Scientist: The target is a pyrin domain-containing protein from Notothenioidei: MDKRKAVKRMLSNLTMPNFANFCDELVHRKKEPRVARNRVEGKSFLEITEVLISTYNETGAVEVAAEVLNEIECNKEAAQLCKTSGAVGCGIHS

The starting design is a 91-residue minibinder: SLRRRRYLRLMQRYLRRAERLYRRGADPREVEEALRTLYRYARRWMEEYLDEEDRLASFSGEEREERAREERAFVRAYRGYFRLARAVAAR

Predicted complex (target, then binder):
Amino acid sequence: MDKRKAVKRMLSNLTMPNFANFCDELVHRKKEPRVARNRVEGKSFLEITEVLISTYNETGAVEVAAEVLNEIECNKEAAQLCKTSGAVGCGIHS
Amino acid sequence: SLRRRRYLRLMQRYLRRAERLYRRGADPREVEEALRTLYRYARRWMEEYLDEEDRLASFSGEEREERAREERAFVRAYRGYFRLARAVAAR
Repeated sequence: MDKRKAVKRMLSNLTMPNFANFCDELVHRKKEPRVARNRVEGKSFLEITEVLISTYNETGAVEVAAEVLNEIECNKEAAQLCKTSGAVGCGIHS
Repeated sequence: SLRRRRYLRLMQRYLRRAERLYRRGADPREVEEALRTLYRYARRWMEEYLDEEDRLASFSGEEREERAREERAFVRAYRGYFRLARAVAAR
């Protein structure tokens, strides 16, 4: 599955509370580049996917999404994302 | 697809129901139930939308245009959902 589709699928499978937590954690990351709150506020899973890719490129989007998922205790979802995206080493740091 | 279209229509229906309940000052639990139902159909729409990606090469121009129109409508409906959910939480 390509990386863009894998990120979209991952976000679509989150519960509403987990999706909200994902977006909040993404905005609160300290590591540059940062995502401003206005880029995620009220945005659907389709738009958040494009924010991740435009900010971090496709490979970086998978890596950052997995990190955010682990930060919000969605470890199974992070592992699944790495698996479906074909990202080697993505789960090593979690 | 007919399922994707049906799920979007149901999502929009429950958004309008939640909005009406909210405007009438209904019990917040009724508004929240309508929003939960809305989100259930939103997720079903998302599943159908993503499953289609494996078949996009077989879509006619008309099918691709309908999919694009629904994508925009979904984004608008999701924004309505977010605004209403926030208004309910602030009450």

How does it sit?

Colleague: The structures and binding effects here all come from computation, not measurement. The binder's second helix lies along target K5, K8, R9, S12, N13 and M16. Its third helix covers the target's E41 to S44 loop and E47. Both helices reach target F45 and L46.

Scientist: For the first round, characterise the effect of E47D/L50M/F82L/R86M on binding.

Colleague: Binding is predicted to suffer, so the start remains the running best. In helix 2, binder D47 loses a faint contact with target R9, and M50 keeps target K8 and R9 but loses F45. In helix 3, L82 trades target E41 for M16, and M86 gives up the salt bridge to E41. Leaving that acid unpartnered may hurt, but no mutation is isolated.

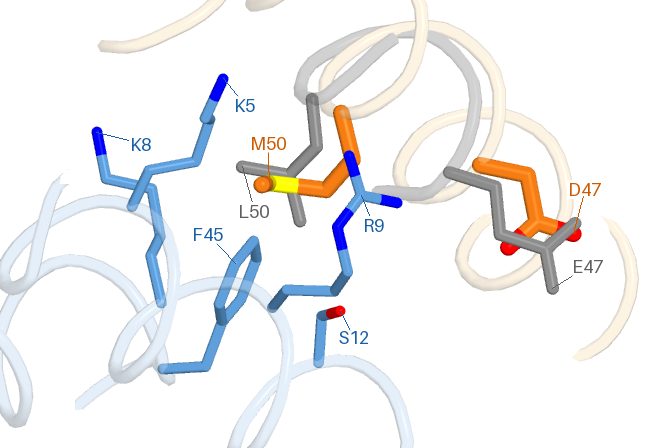
L50M and E47D near target K8, R9, S12 and F45, with old side chains gray, new ones orange and target residues blue. In every panel, a dashed line is a polar contact in that particular model; only those that persist from model to model count as bonds in the text.

Scientist: What is the net effect of E53M?

Colleague: A predicted net loss. Binder E53, in helix 2, packs against target K5 and forms a salt bridge with K8. Methionine keeps only the packing, which suggests these lysines favor an opposite charge.

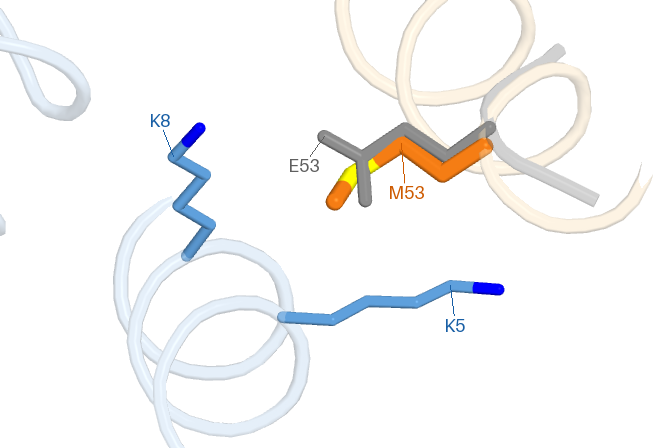
E53M beside target K5 and K8.

Scientist: Is R43Q worth it?

Colleague: Probably, yes. A gain is predicted, and it becomes the running best. Binder R43, in helix 2, hydrogen-bonds to the backbone of target N13, whereas glutamine bonds to the backbone of both S12 and L14. Its shorter, neutral side chain seems better matched to the end of that target helix.

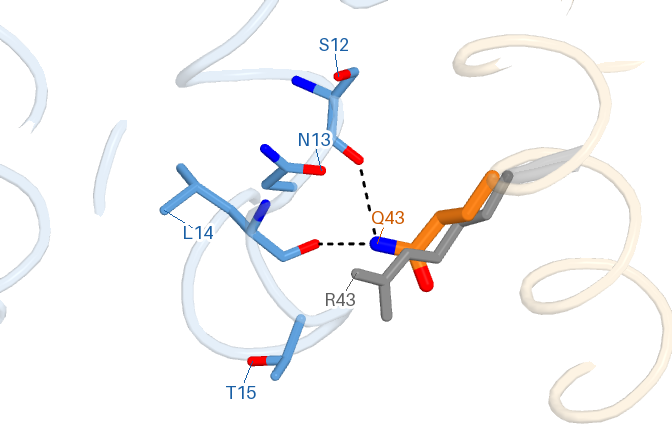
R43Q with target S12, N13, L14 and T15.

Scientist: Does L50N bind more tightly or more loosely than the running best?

Colleague: Far more loosely, by prediction. Binder L50 rests against target K8, R9 and F45. Asparagine hydrogen-bonds to target R9 and S12 but loses K8 and F45, and R9's salt bridge moves from binder D51 to D54. Lysine and arginine have long hydrocarbon stems, which leucine probably covers better.

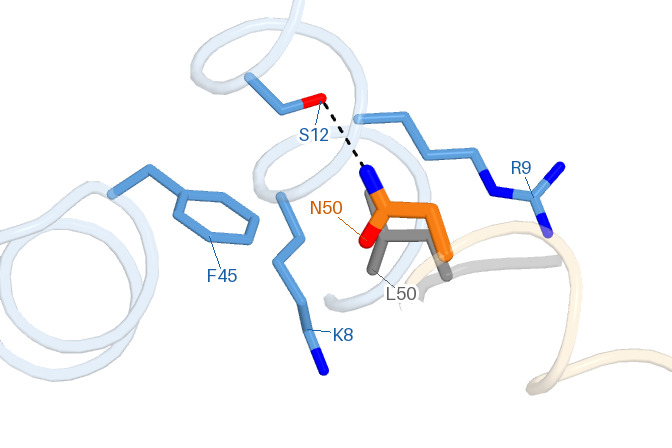
L50N among target K8, R9, S12 and F45.

Scientist: How would you characterise M46V?

Colleague: Predicted binding improves, so it joins Q43 in the running best. Valine touches target S12 and F45, just as methionine does. Elsewhere in helix 2, binder R36 gains target M16, and Y39 gains T15 and a hydrogen bond to the L14 backbone, though L50 loses F45. The smaller side chain may let the helix settle differently.

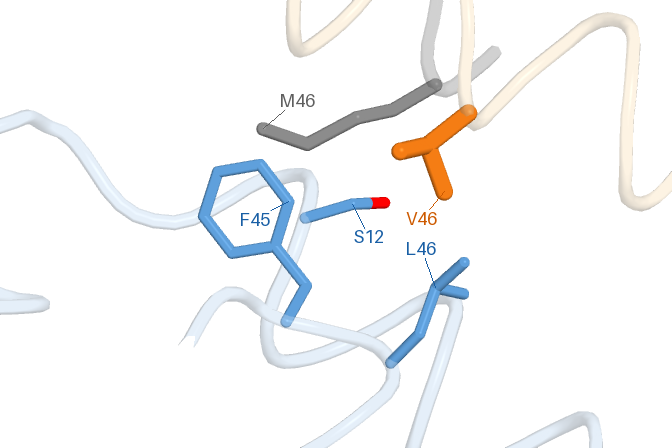
M46V near target S12, F45 and L46.

Scientist: What is the net result of Y49F/L50Q/R79I/F82N?

Colleague: A large predicted loss. In the running best, binder Y49 touches target L46, L50 covers K8 and R9, R79 pairs with E47, and F82 lies on E41 and G42. The variant has no reliable modelled placement, so I can't describe new contacts or apportion blame.

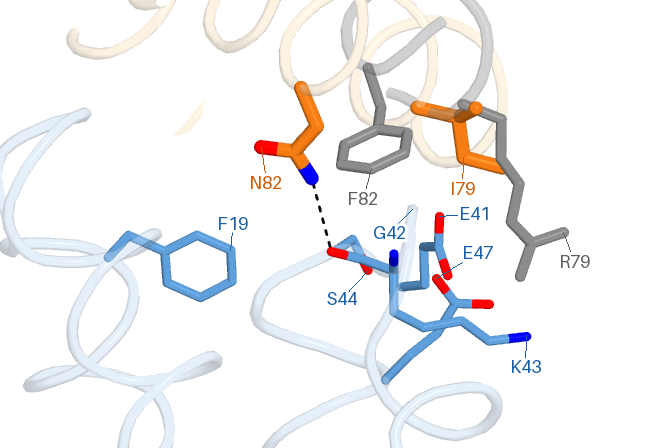
F82N and R79I with target F19, E41 to S44, and E47.

Scientist: Is R79M worthwhile alone?

Colleague: Probably not; binding is predicted to fall sharply. Binder R79 sits near the like-charged target K43 but forms a salt bridge with target E47. Methionine removes both interactions and touches target S44, while binder R36 and Y39 lose target M16. The bridge apparently outweighs the repulsion.

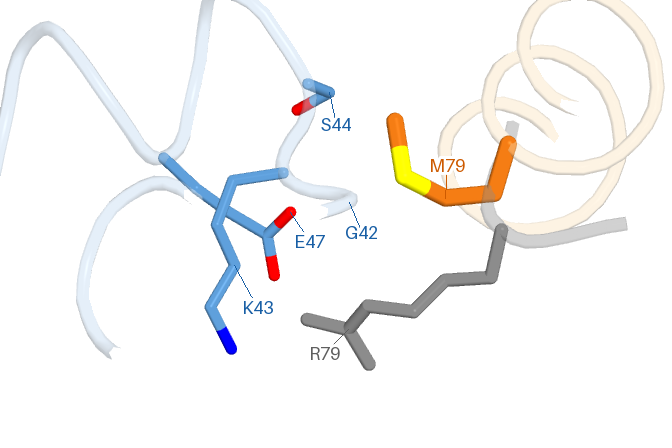
R79M beside target G42, K43, S44 and E47.

Scientist: Would E71K tighten or loosen binding?

Colleague: Neither; it is expected to bind about as well, and the running best stands. Both side chains at this helix 3 position lean on target L46. That contact presumably uses their carbon stems, making charge unimportant.

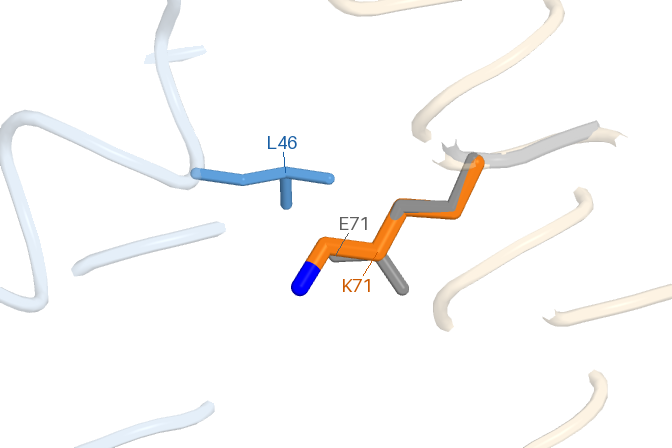
E71K next to target L46.

Scientist: Characterise the effect of E62A.

Colleague: Predicted binding is essentially unaltered, so E62 stays. Neither glutamate nor alanine makes lasting contact with the target from this part of helix 3.

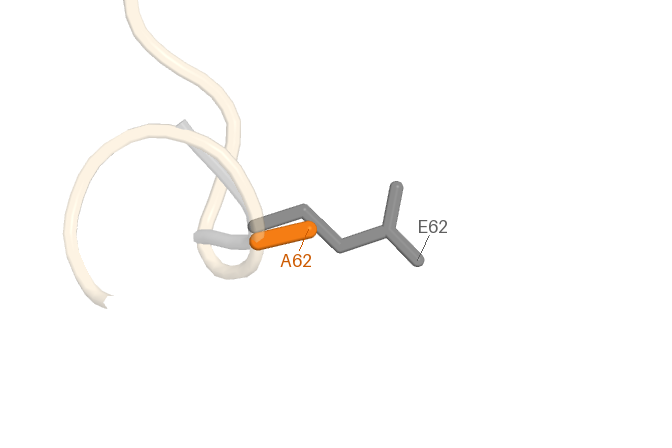
E62A, with no target residue close enough to draw.

Scientist: What is the net effect of Q43I/F74S/V75H/Y78G?

Colleague: A heavy predicted loss, with no trustworthy docking arrangement. Isoleucine cannot make binder Q43's side-chain hydrogen bonds. Binder F74 and Y78, whose rings cover target G42 through F45, are cut down, and V75 beside target E47 is replaced. Several of these changes could contribute.

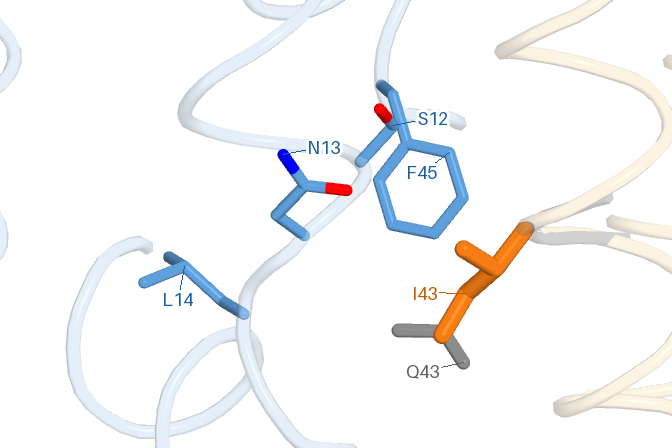
Q43I laid onto the earlier design's pose, with target S12, N13, L14 and F45.

Scientist: Is Q43N/E47F/D51L/D54A worth making?

Colleague: Probably not; a steep fall is predicted, and the binder's position is uncertain. The mutations shorten binder Q43 and remove three acids: E47, which grazes target R9, and D51 and D54, which pair with R9 and K5. Stripping acids from opposite a basic surface is plausibly costly, but the shorter amide may matter too.

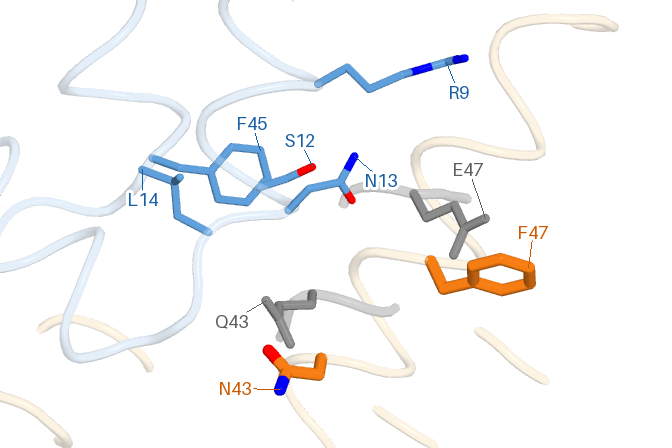
Q43N and E47F near target R9, S12, N13, L14 and F45.

Scientist: Is V46I/L50F/E53N/F74Y tighter or looser?

Colleague: Much looser, the prediction says. Binder I46 loses target S12, while F50 spreads onto S12 and F45. N53 forfeits the salt bridge to target K8, and Y74 keeps phenylalanine's contacts with S44 and F45. Binder R36 and Y39 also lose the contacts gained with V46. Added bulk may unseat helix 2, though the lost charge could also contribute.

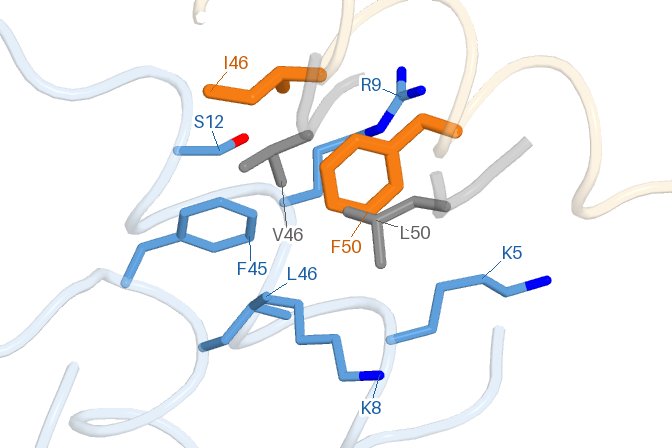
L50F and V46I with target K5, K8, R9, S12, F45 and L46.

Scientist: What does Y39F do to binding?

Colleague: Predicted binding suffers badly. Binder Y39 hydrogen-bonds to the target L14 backbone and packs against T15, M16 and F45. Phenylalanine only brushes target S12 and L14, and binder Q43 loses both its hydrogen bonds. Only a hydroxyl is removed, so that group seems to hold this end of the helix in place.

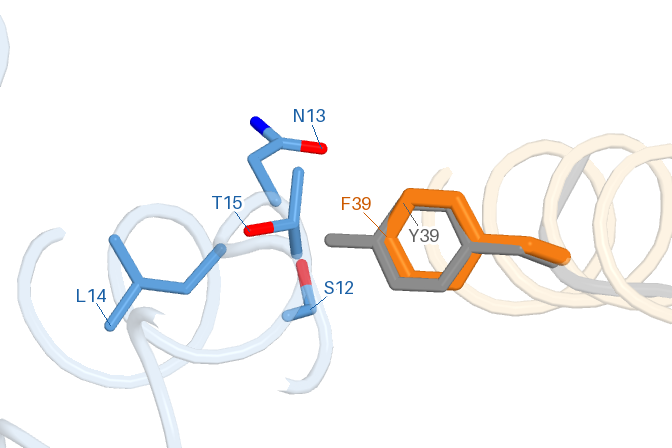
Y39F near target S12 to T15, with the old binder laid onto the new pose.

Scientist: And the net effect of Y39R/Q43K/Y78R/Y81F?

Colleague: A large net loss is predicted, and the binder shifts. Binder R39 bonds to the target N13 backbone instead of L14, and K43 loses glutamine's bonds and merely grazes N13. R78 leaves the target's G42 to S44 loop for L11 and F45, while F81 loses M16. The longer, charged side chains may not fit the original arrangement, but their effects can't be separated.

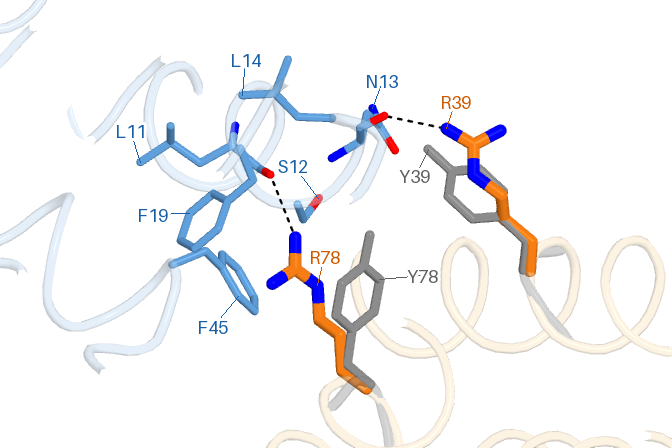
Y78R and Y39R with target L11 to L14, F19 and F45, the old binder laid onto the new pose.

Scientist: Is Y39I worth trying?

Colleague: Probably not; predicted binding drops a long way. Isoleucine keeps none of tyrosine's target contacts, binder R36 loses target M16, and Q43 again loses its hydrogen bonds. Hydrophobicity seems insufficient here without tyrosine's reach and hydroxyl.

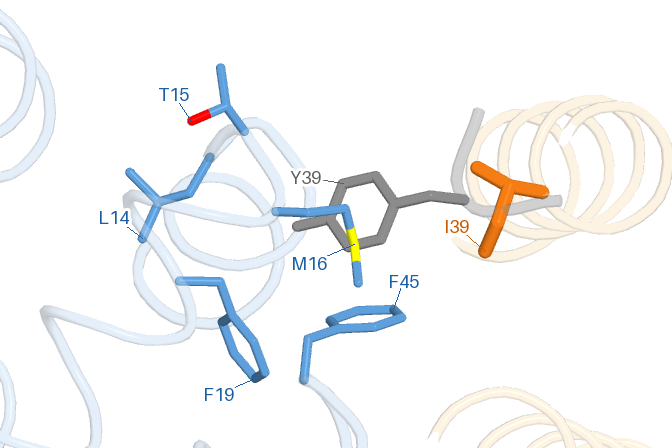
Y39I beside target L14, T15, M16, F19 and F45.

Scientist: Does V75G bind more tightly or more loosely?

Colleague: Neither; the prediction is about level, so the running best keeps valine. Glycine gives up the packing against target E47, suggesting that contact contributes little.

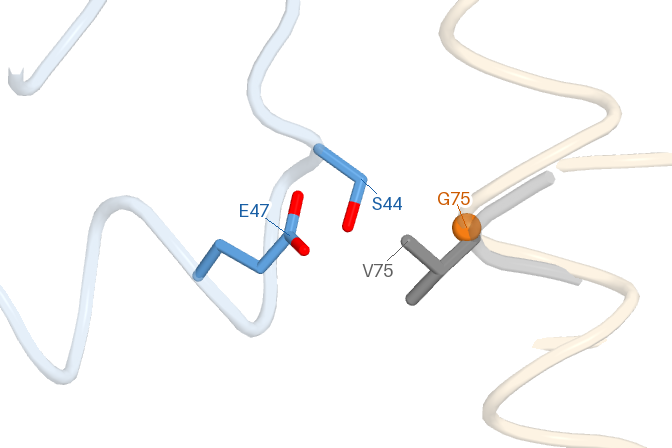
V75G near target S44 and E47.

Scientist: Characterise E47H/V75N/Y78F/F82Y.

Colleague: Binding is predicted to improve, and all four enter the running best. Binder H47 replaces a marginal contact with target R9 by a hydrogen bond to N13. N75 still touches target E47 and adds a hydrogen bond to S44. F78 loses target G42 but gains F19 and F45, and Y82 keeps its packing while hydrogen-bonding to E41. Polar partners around a nonpolar centre plausibly suit this surface, though no single mutation can take the credit.

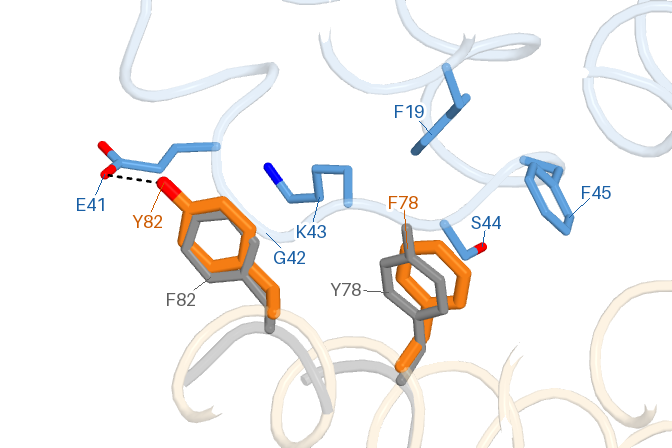
Y78F and F82Y with target F19 and E41 to F45.

Scientist: What is the net effect of A42Y?

Colleague: A predicted net loss. Binder A42, in helix 2, only just reaches target F45. Tyrosine packs against target S12 and F45 and bonds to the S12 backbone, but the binder shifts, and Y39 loses its bonds to the target L14 and T15 backbone. The large ring seems to displace more valuable interactions than it adds.

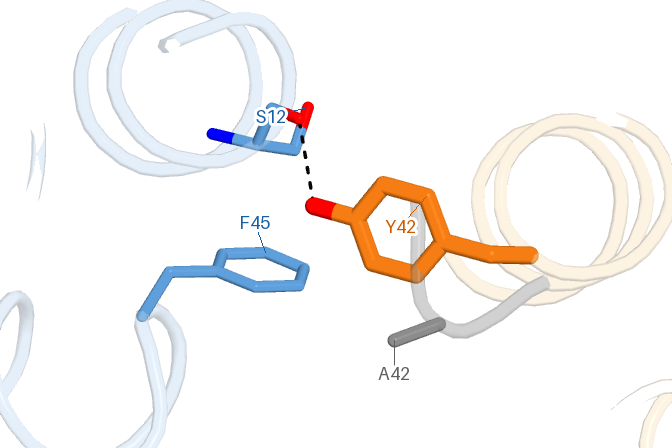
A42Y beside target S12 and F45.

Scientist: Which design is best overall?

Colleague: The one carrying R43Q/M46V/E47H/V75N/Y78F/F82Y. It is predicted to bind far better than the start, with a confidently modelled interface: SLRRRRYLRLMQRYLRRAERLYRRGADPREVEEALRTLYRYAQRWVHEYLDEEDRLASFSGEEREERAREERAFNRAFRGYYRLARAVAAR

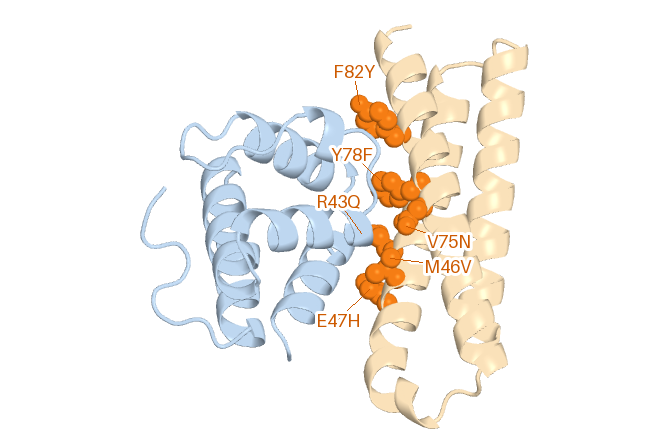
The whole final complex, target pale blue and binder pale orange, with side chains that differ from the start as orange spheres.

Scientist: So what does this target want from a binder?

Colleague: The predictions favor tyrosine at binder 39 and glutamine at 43, hydrogen-bonding to the target backbone from S12 to T15. Nearby, they favor compact side chains, alanine at 42 and valine at 46, with leucine at 50 across the stems of target K8 and R9.

They also favor keeping binder E53 opposite target K8 and R79 opposite target E47. Binder D51, D54 and R86 make further salt bridges, and rings at 74 and 78 cover target F45, though those positions change only in combination. Binder H47, N75, F78 and Y82 are favored as a set.

Binder 62 and 71 tolerate the substitutions tried, as does 75. What the predictions disfavor is replacing Y39, crowding it with bulky neighbours, making 50 small and polar, or trading salt bridges for nonpolar contacts.